# Mutations in a minibinder directed at a Moritella phosphate transport protein

A phenylalanine projects from a helix of the target, the periplasmic component of an ABC-type phosphate transport system from an unclassified Moritella. Its ring stands out among the small, polar and basic side chains of the site, against which a 74-residue helical minibinder was modelled.

Target sequence: MAEIVVVVNPLGPDELTRIQVKKLYLGQAKKLPNGNLAKIYELPKQSRLHKDFHALVTGRTPAQVNAYWSKNVFTGLGQKPEVISSTQLLRRKIARNKNAIGYLDIAEVDDSVKIIYRP

Starting binder sequence: SKKIRQALQEFREYLESLADAGEAKTYSEAFNIAEEMKKEFVAKFGKENAGAFLIVRKQVLDDVEKFLEEKAKQ

In the starting model, binder helix 1 ran along the target from Ala63 to Phe74, and helix 2 also met the Phe74 ring. Each variant was compared with the reference, meaning the best design up to that point. All structures and outcomes described here were computed, and none rests on a binding measurement.

## p.Ser17Lys

Binder Ser17, in helix 1, hydrogen-bonded to target Asn66 and lay against Ala67. When lysine was assessed there, the variant was predicted to underperform the reference. No reliable pose emerged, but a long, charged side chain probably fitted poorly where serine had approached the target so closely.

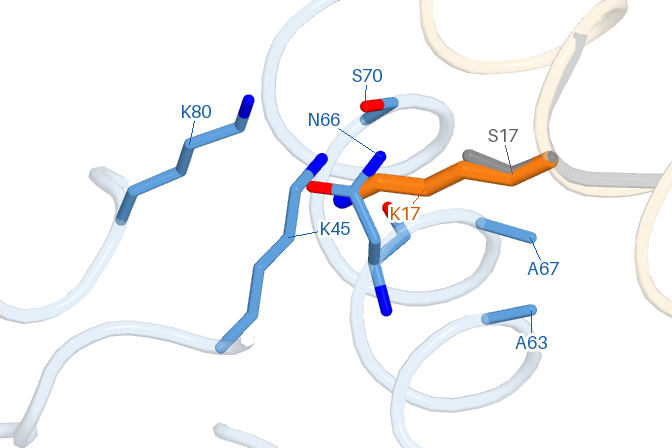
Close-up of p.Ser17Lys laid onto the earlier pose, with the old side chain gray, the new one orange and target residues, including Asn66 and Ala67, blue. Here and below, any dashes link polar atoms that lie close in one sampled model; a bond that most other predictions lack is treated as absent in the text.

## p.Met37Leu

Binder Met37, in helix 2, rested on target Phe74. With leucine in its place, the binder was expected to bind less avidly than the reference. The complex could not be modelled with confidence, so contacts offered no explanation for the loss in this background.

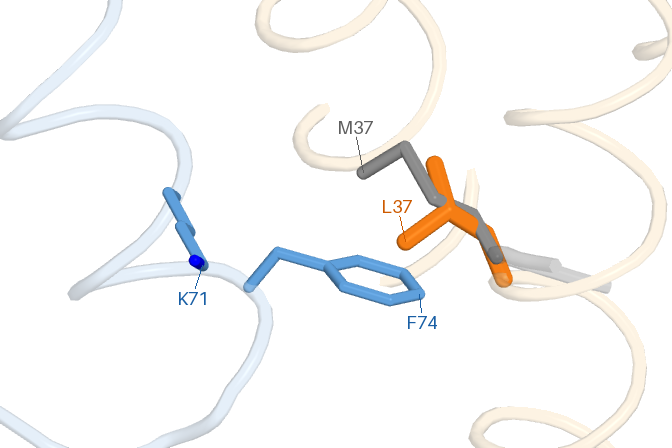
The p.Met37Leu mutation beside target Lys71 and Phe74.

## p.Asp20Glu

Binder Asp20, late in helix 1, touched target Ala63. The predicted effect of lengthening it to glutamate was strongly favorable. Glu20 kept that contact and formed a salt bridge with target Lys45, suggesting that the extra methylene brought the carboxylate within reach of this loop residue. The variant became the reference.

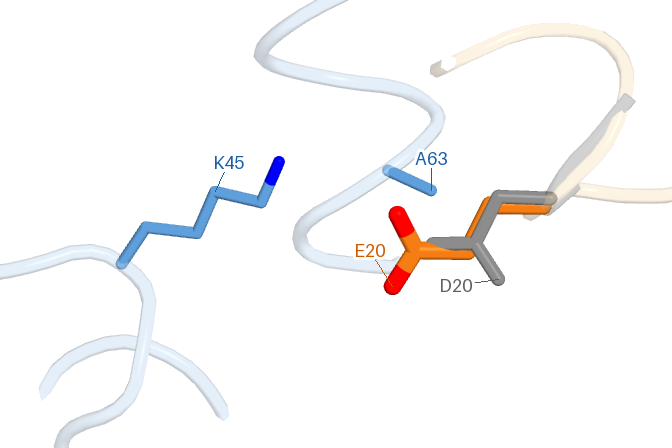
The p.Asp20Glu mutation with target Lys45 and Ala63.

## p.Ala21Leu

The neighboring binder residue, Ala21, also sat against target Ala63. For its replacement by leucine, the computed verdict was far worse. Leu21 contacted target Ala63 and Gln64, while contacts shifted along helix 1: binder Glu13 traded target Lys80 for Lys45, and binder Ser17 no longer packed against Asn66. The added bulk may have displaced the helix.

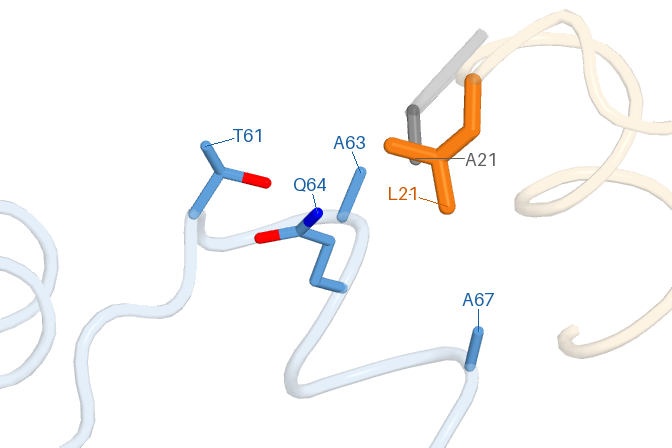
The p.Ala21Leu mutation near target Ala63, Gln64 and Ala67.

## p.Lys44Arg

Binder Lys44, in helix 2, only grazed target Phe74, Thr75 and Gly76. With arginine, predicted binding improved relative to the reference. Arg44 hydrogen-bonded to the Phe74 backbone and lay against Thr75. Elsewhere, binder Glu40 gained a salt bridge to target Lys71 and binder Phe53 reached Phe74, although some other packing was lost. The benefit could have come from this resettling as much as from the hydrogen bond. The mutation was carried forward with Glu20.

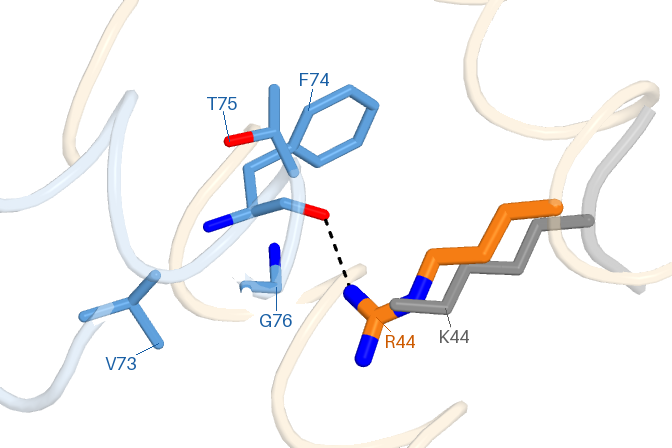
The p.Lys44Arg mutation beside target Phe74, Thr75 and Gly76.

## p.Phe53Leu

Binder Phe53 met target Phe74 from helix 3. Leucine was assessed in its place, and the modelled binder performed much like the reference. Leu53 made no lasting target contact, implying that the contact between the two rings contributed little. Phenylalanine was retained.

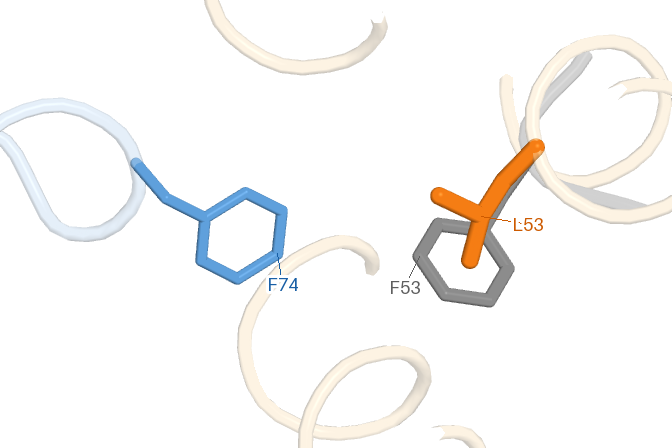
The p.Phe53Leu mutation with target Phe74.

## p.Leu18Phe

Binder Leu18, in helix 1, leaned on target Ala67. The phenylalanine variant was expected to bind far less avidly than the reference. Despite its size, Phe18 scarcely reached Ala67, perhaps because the rigid ring could not occupy the space used by leucine.

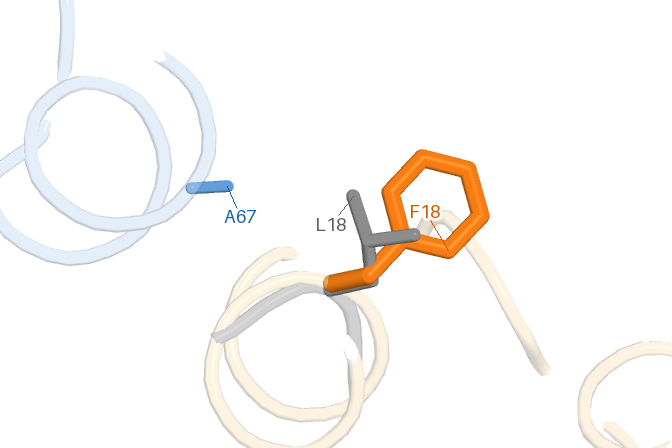
The p.Leu18Phe mutation with target Ala67.

## p.Glu23Lys

Binder Glu23, in the loop after helix 1, hydrogen-bonded to target Gln64. Reversing its charge with lysine had a strongly unfavorable predicted effect. Lys23 merely brushed Gln64. A plausible cause was the positive charge itself, brought toward a site that already carried several lysines.

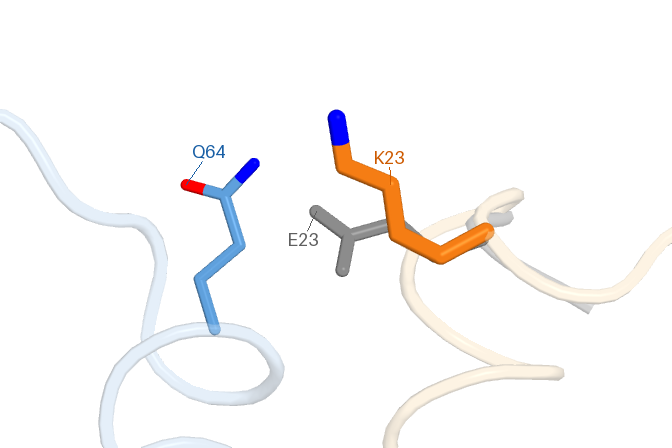
The p.Glu23Lys mutation beside target Gln64.

## p.Phe53Trp

Binder Phe53, in contact with target Phe74, was next enlarged to tryptophan. The computed verdict was no appreciable difference. Trp53 still touched Phe74, and binder Ala7, Glu20 and Glu40 regained packing contacts, but Glu40 lost its salt bridge to target Lys71. These changes may have offset one another, and the reference stood.

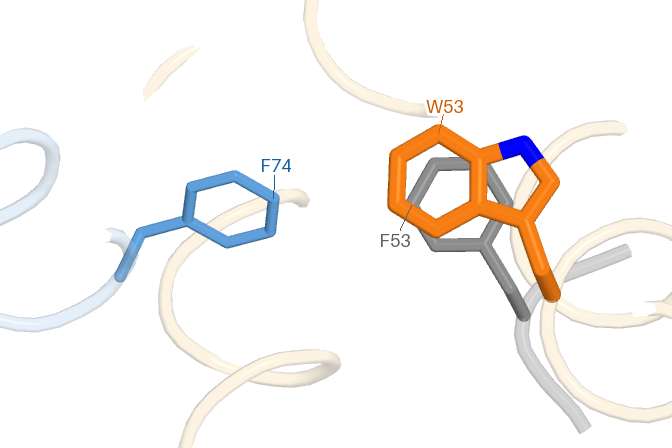
The p.Phe53Trp mutation beside target Phe74.

## p.Glu23Val

Valine replaced binder Glu23, the hydrogen-bond partner of target Gln64. Relative to the reference, predicted binding remained essentially unchanged. Val23 had no persistent target contact, so the hydrogen bond appeared dispensable, and the lysine penalty more likely reflected what that residue had introduced. Glutamate was kept.

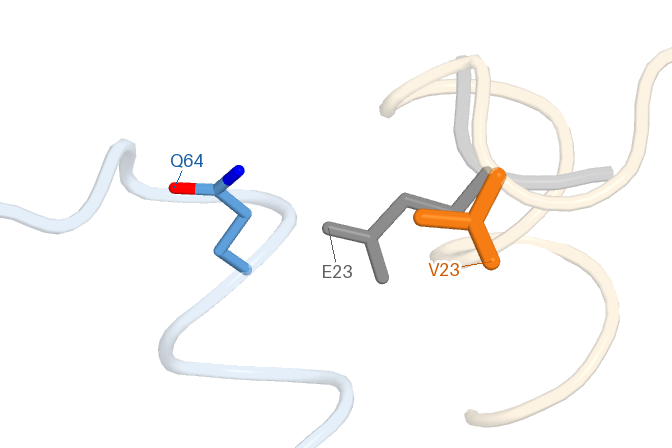
The p.Glu23Val mutation with target Gln64.

## p.Tyr14Gln

Binder Tyr14, midway along helix 1, spanned target Ala67 and Lys71. On assessment, the glutamine variant was predicted to underperform the reference by a wide margin. It yielded no trustworthy pose. Glutamine presumably could not replace the broad ring that had covered the alanine methyl group and the lysine side chain.

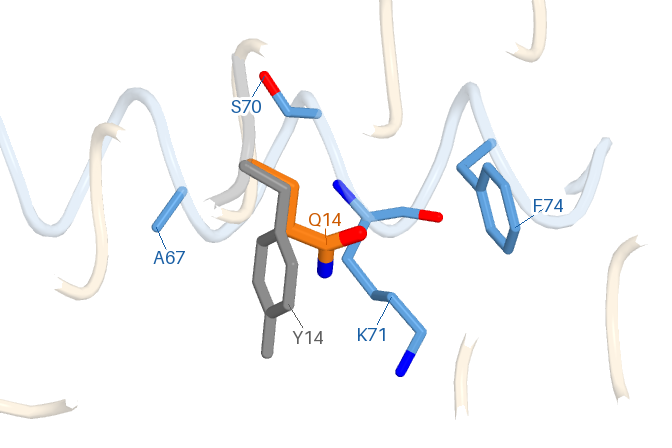
The p.Tyr14Gln variant laid onto the earlier pose, with target Ala67, Ser70, Lys71 and Phe74.

## p.Glu10Ala

Binder Glu10, in helix 1, hydrogen-bonded to target Ser70, formed a salt bridge with Lys80 and lay against Val73 and Phe74. With alanine, the binder was expected to bind more avidly than the reference. Ala10 kept only the Val73 and Phe74 contacts, while binder Glu40 exchanged its bridge to target Lys71 for packing on Phe74. Holding a carboxylate against this hydrophobic patch may have cost more in lost hydration than its polar bonds repaid. This variant became the reference.

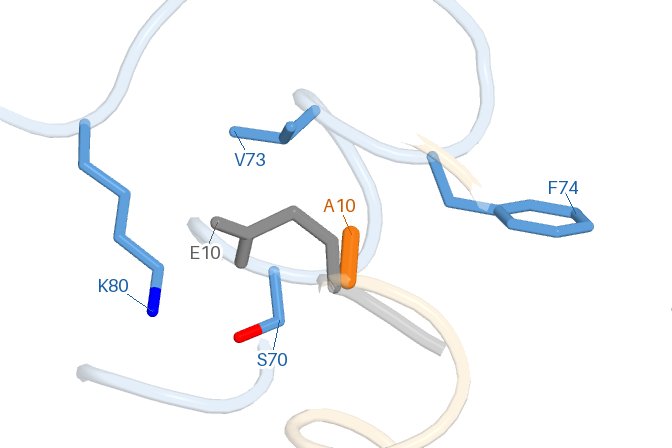
The p.Glu10Ala mutation among target Ser70, Val73, Phe74 and Lys80.

## p.Glu40Trp

Binder Glu40, in helix 2, bordered target Phe74. The predicted effect of tryptophan there was essentially null. Trp40 touched Thr75 as well as Phe74, but extra surface at this edge apparently added little, and the mutation was not retained.

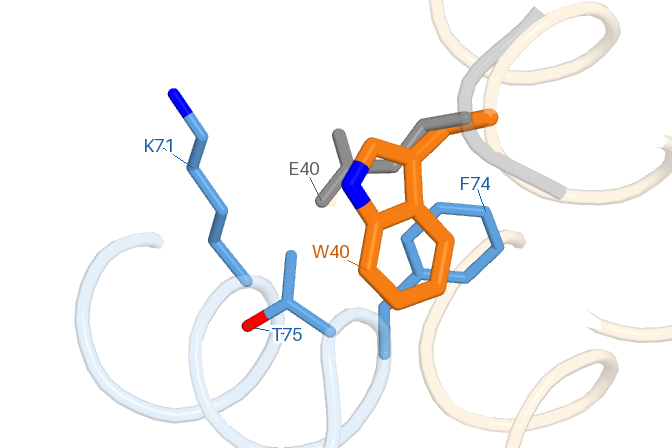
The p.Glu40Trp mutation near target Lys71, Phe74 and Thr75.

## p.Ala10Leu

Binder Ala10, seated against target Val73 and Phe74, was enlarged to leucine. The computed verdict was worse. Leu10 additionally reached target Ser70, and some packing appeared elsewhere, but binder Glu20 lost its bridge to target Lys45 and binder Phe53 left Phe74. The larger side chain probably altered how the binder sat.

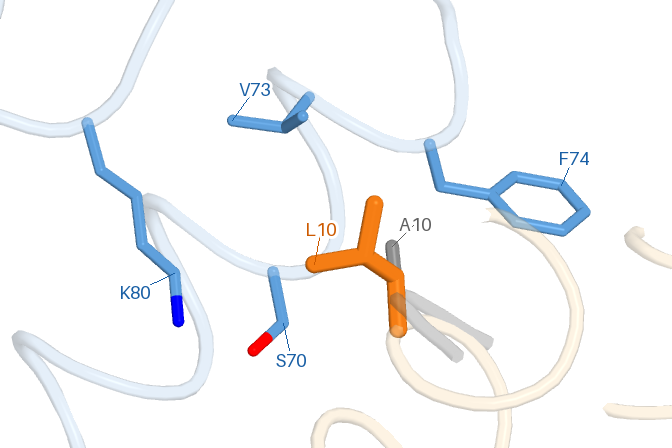
The p.Ala10Leu mutation among target Ser70, Val73, Phe74 and Lys80.

## p.Met37Leu in the later background

Binder Met37, still resting on target Phe74, was again changed to leucine. Relative to the reference, predicted binding held about steady. Leu37 contacted target Lys71 and Phe74. The intervening mutations may have made the interface more tolerant, although none could be credited individually. Methionine was kept.

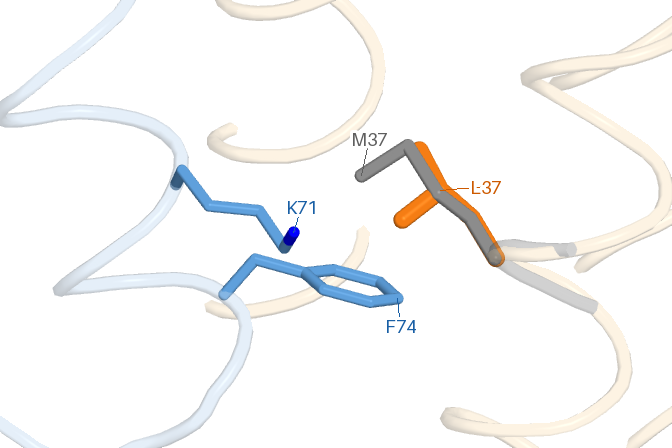
The p.Met37Leu mutation with target Lys71 and Phe74.

## p.Arg44Leu

Binder Arg44 donated a hydrogen bond to the backbone of target Phe74. When leucine was assessed, the modelled binder performed like the reference, which was retained. Leu44 only skimmed Phe74 and Thr75, but binder Leu18 gained contact with target Ala67, and binder Met37 and Glu40 with target Lys71. These gains may have compensated; the backbone bond did not appear essential.

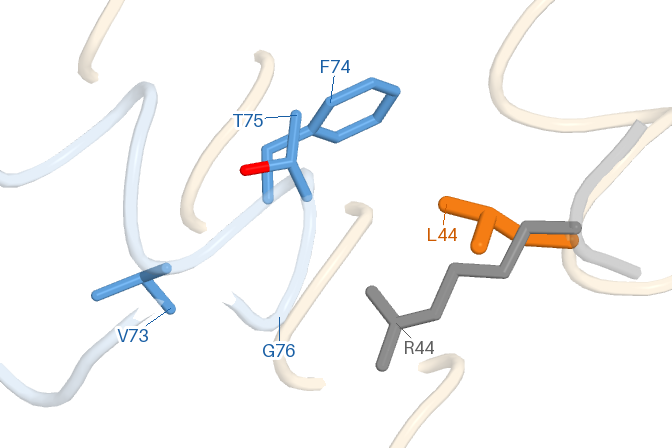
The p.Arg44Leu mutation beside target Phe74, Thr75 and Gly76.

## p.Glu10Ala/p.Asp20Glu/p.Lys44Arg

The best design of the series combined these three mutations. It was predicted to bind far better than the starting design, and its interface was modelled with confidence.

Final binder sequence: SKKIRQALQAFREYLESLAEAGEAKTYSEAFNIAEEMKKEFVARFGKENAGAFLIVRKQVLDDVEKFLEEKAKQ

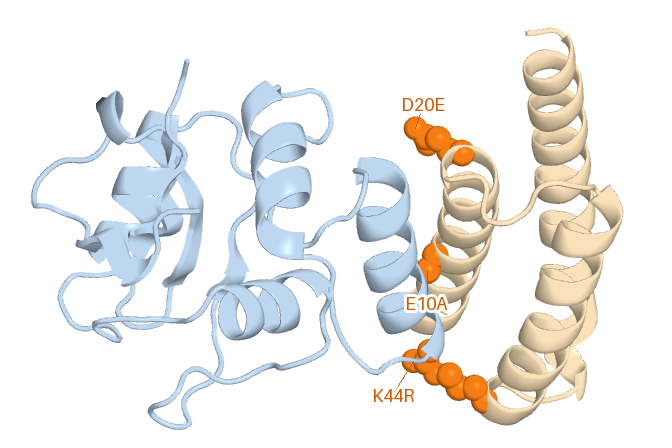
The final complex, with the target pale blue, the binder pale orange and side chains that differ from the start as orange spheres.

The predictions favored a binder that surrounded target Phe74 with nonpolar side chains, here Ala10, Phe11, Met37, Phe41 and Phe53, and laid an aromatic residue, Tyr14, across target Ala67 and Lys71. Where helix 1 approached the target, they favored small residues (Ala10, Ser17 and Ala21) and leucine over phenylalanine at position 18. Acidic side chains suited the flanking target lysines: Glu20 reached Lys45 where aspartate had not, and Glu13, which was never varied, paired with Lys80.

At binder position 44, arginine was preferred to lysine, although leucine served about as well. Positions 40 and 53 tolerated the replacements tried, position 23 accepted valine, and position 37 accepted leucine only in the later background. The predictions argued against glutamate at position 10, added bulk at 10, 18 or 21, lysine at 17 or 23, and loss of the ring at 14.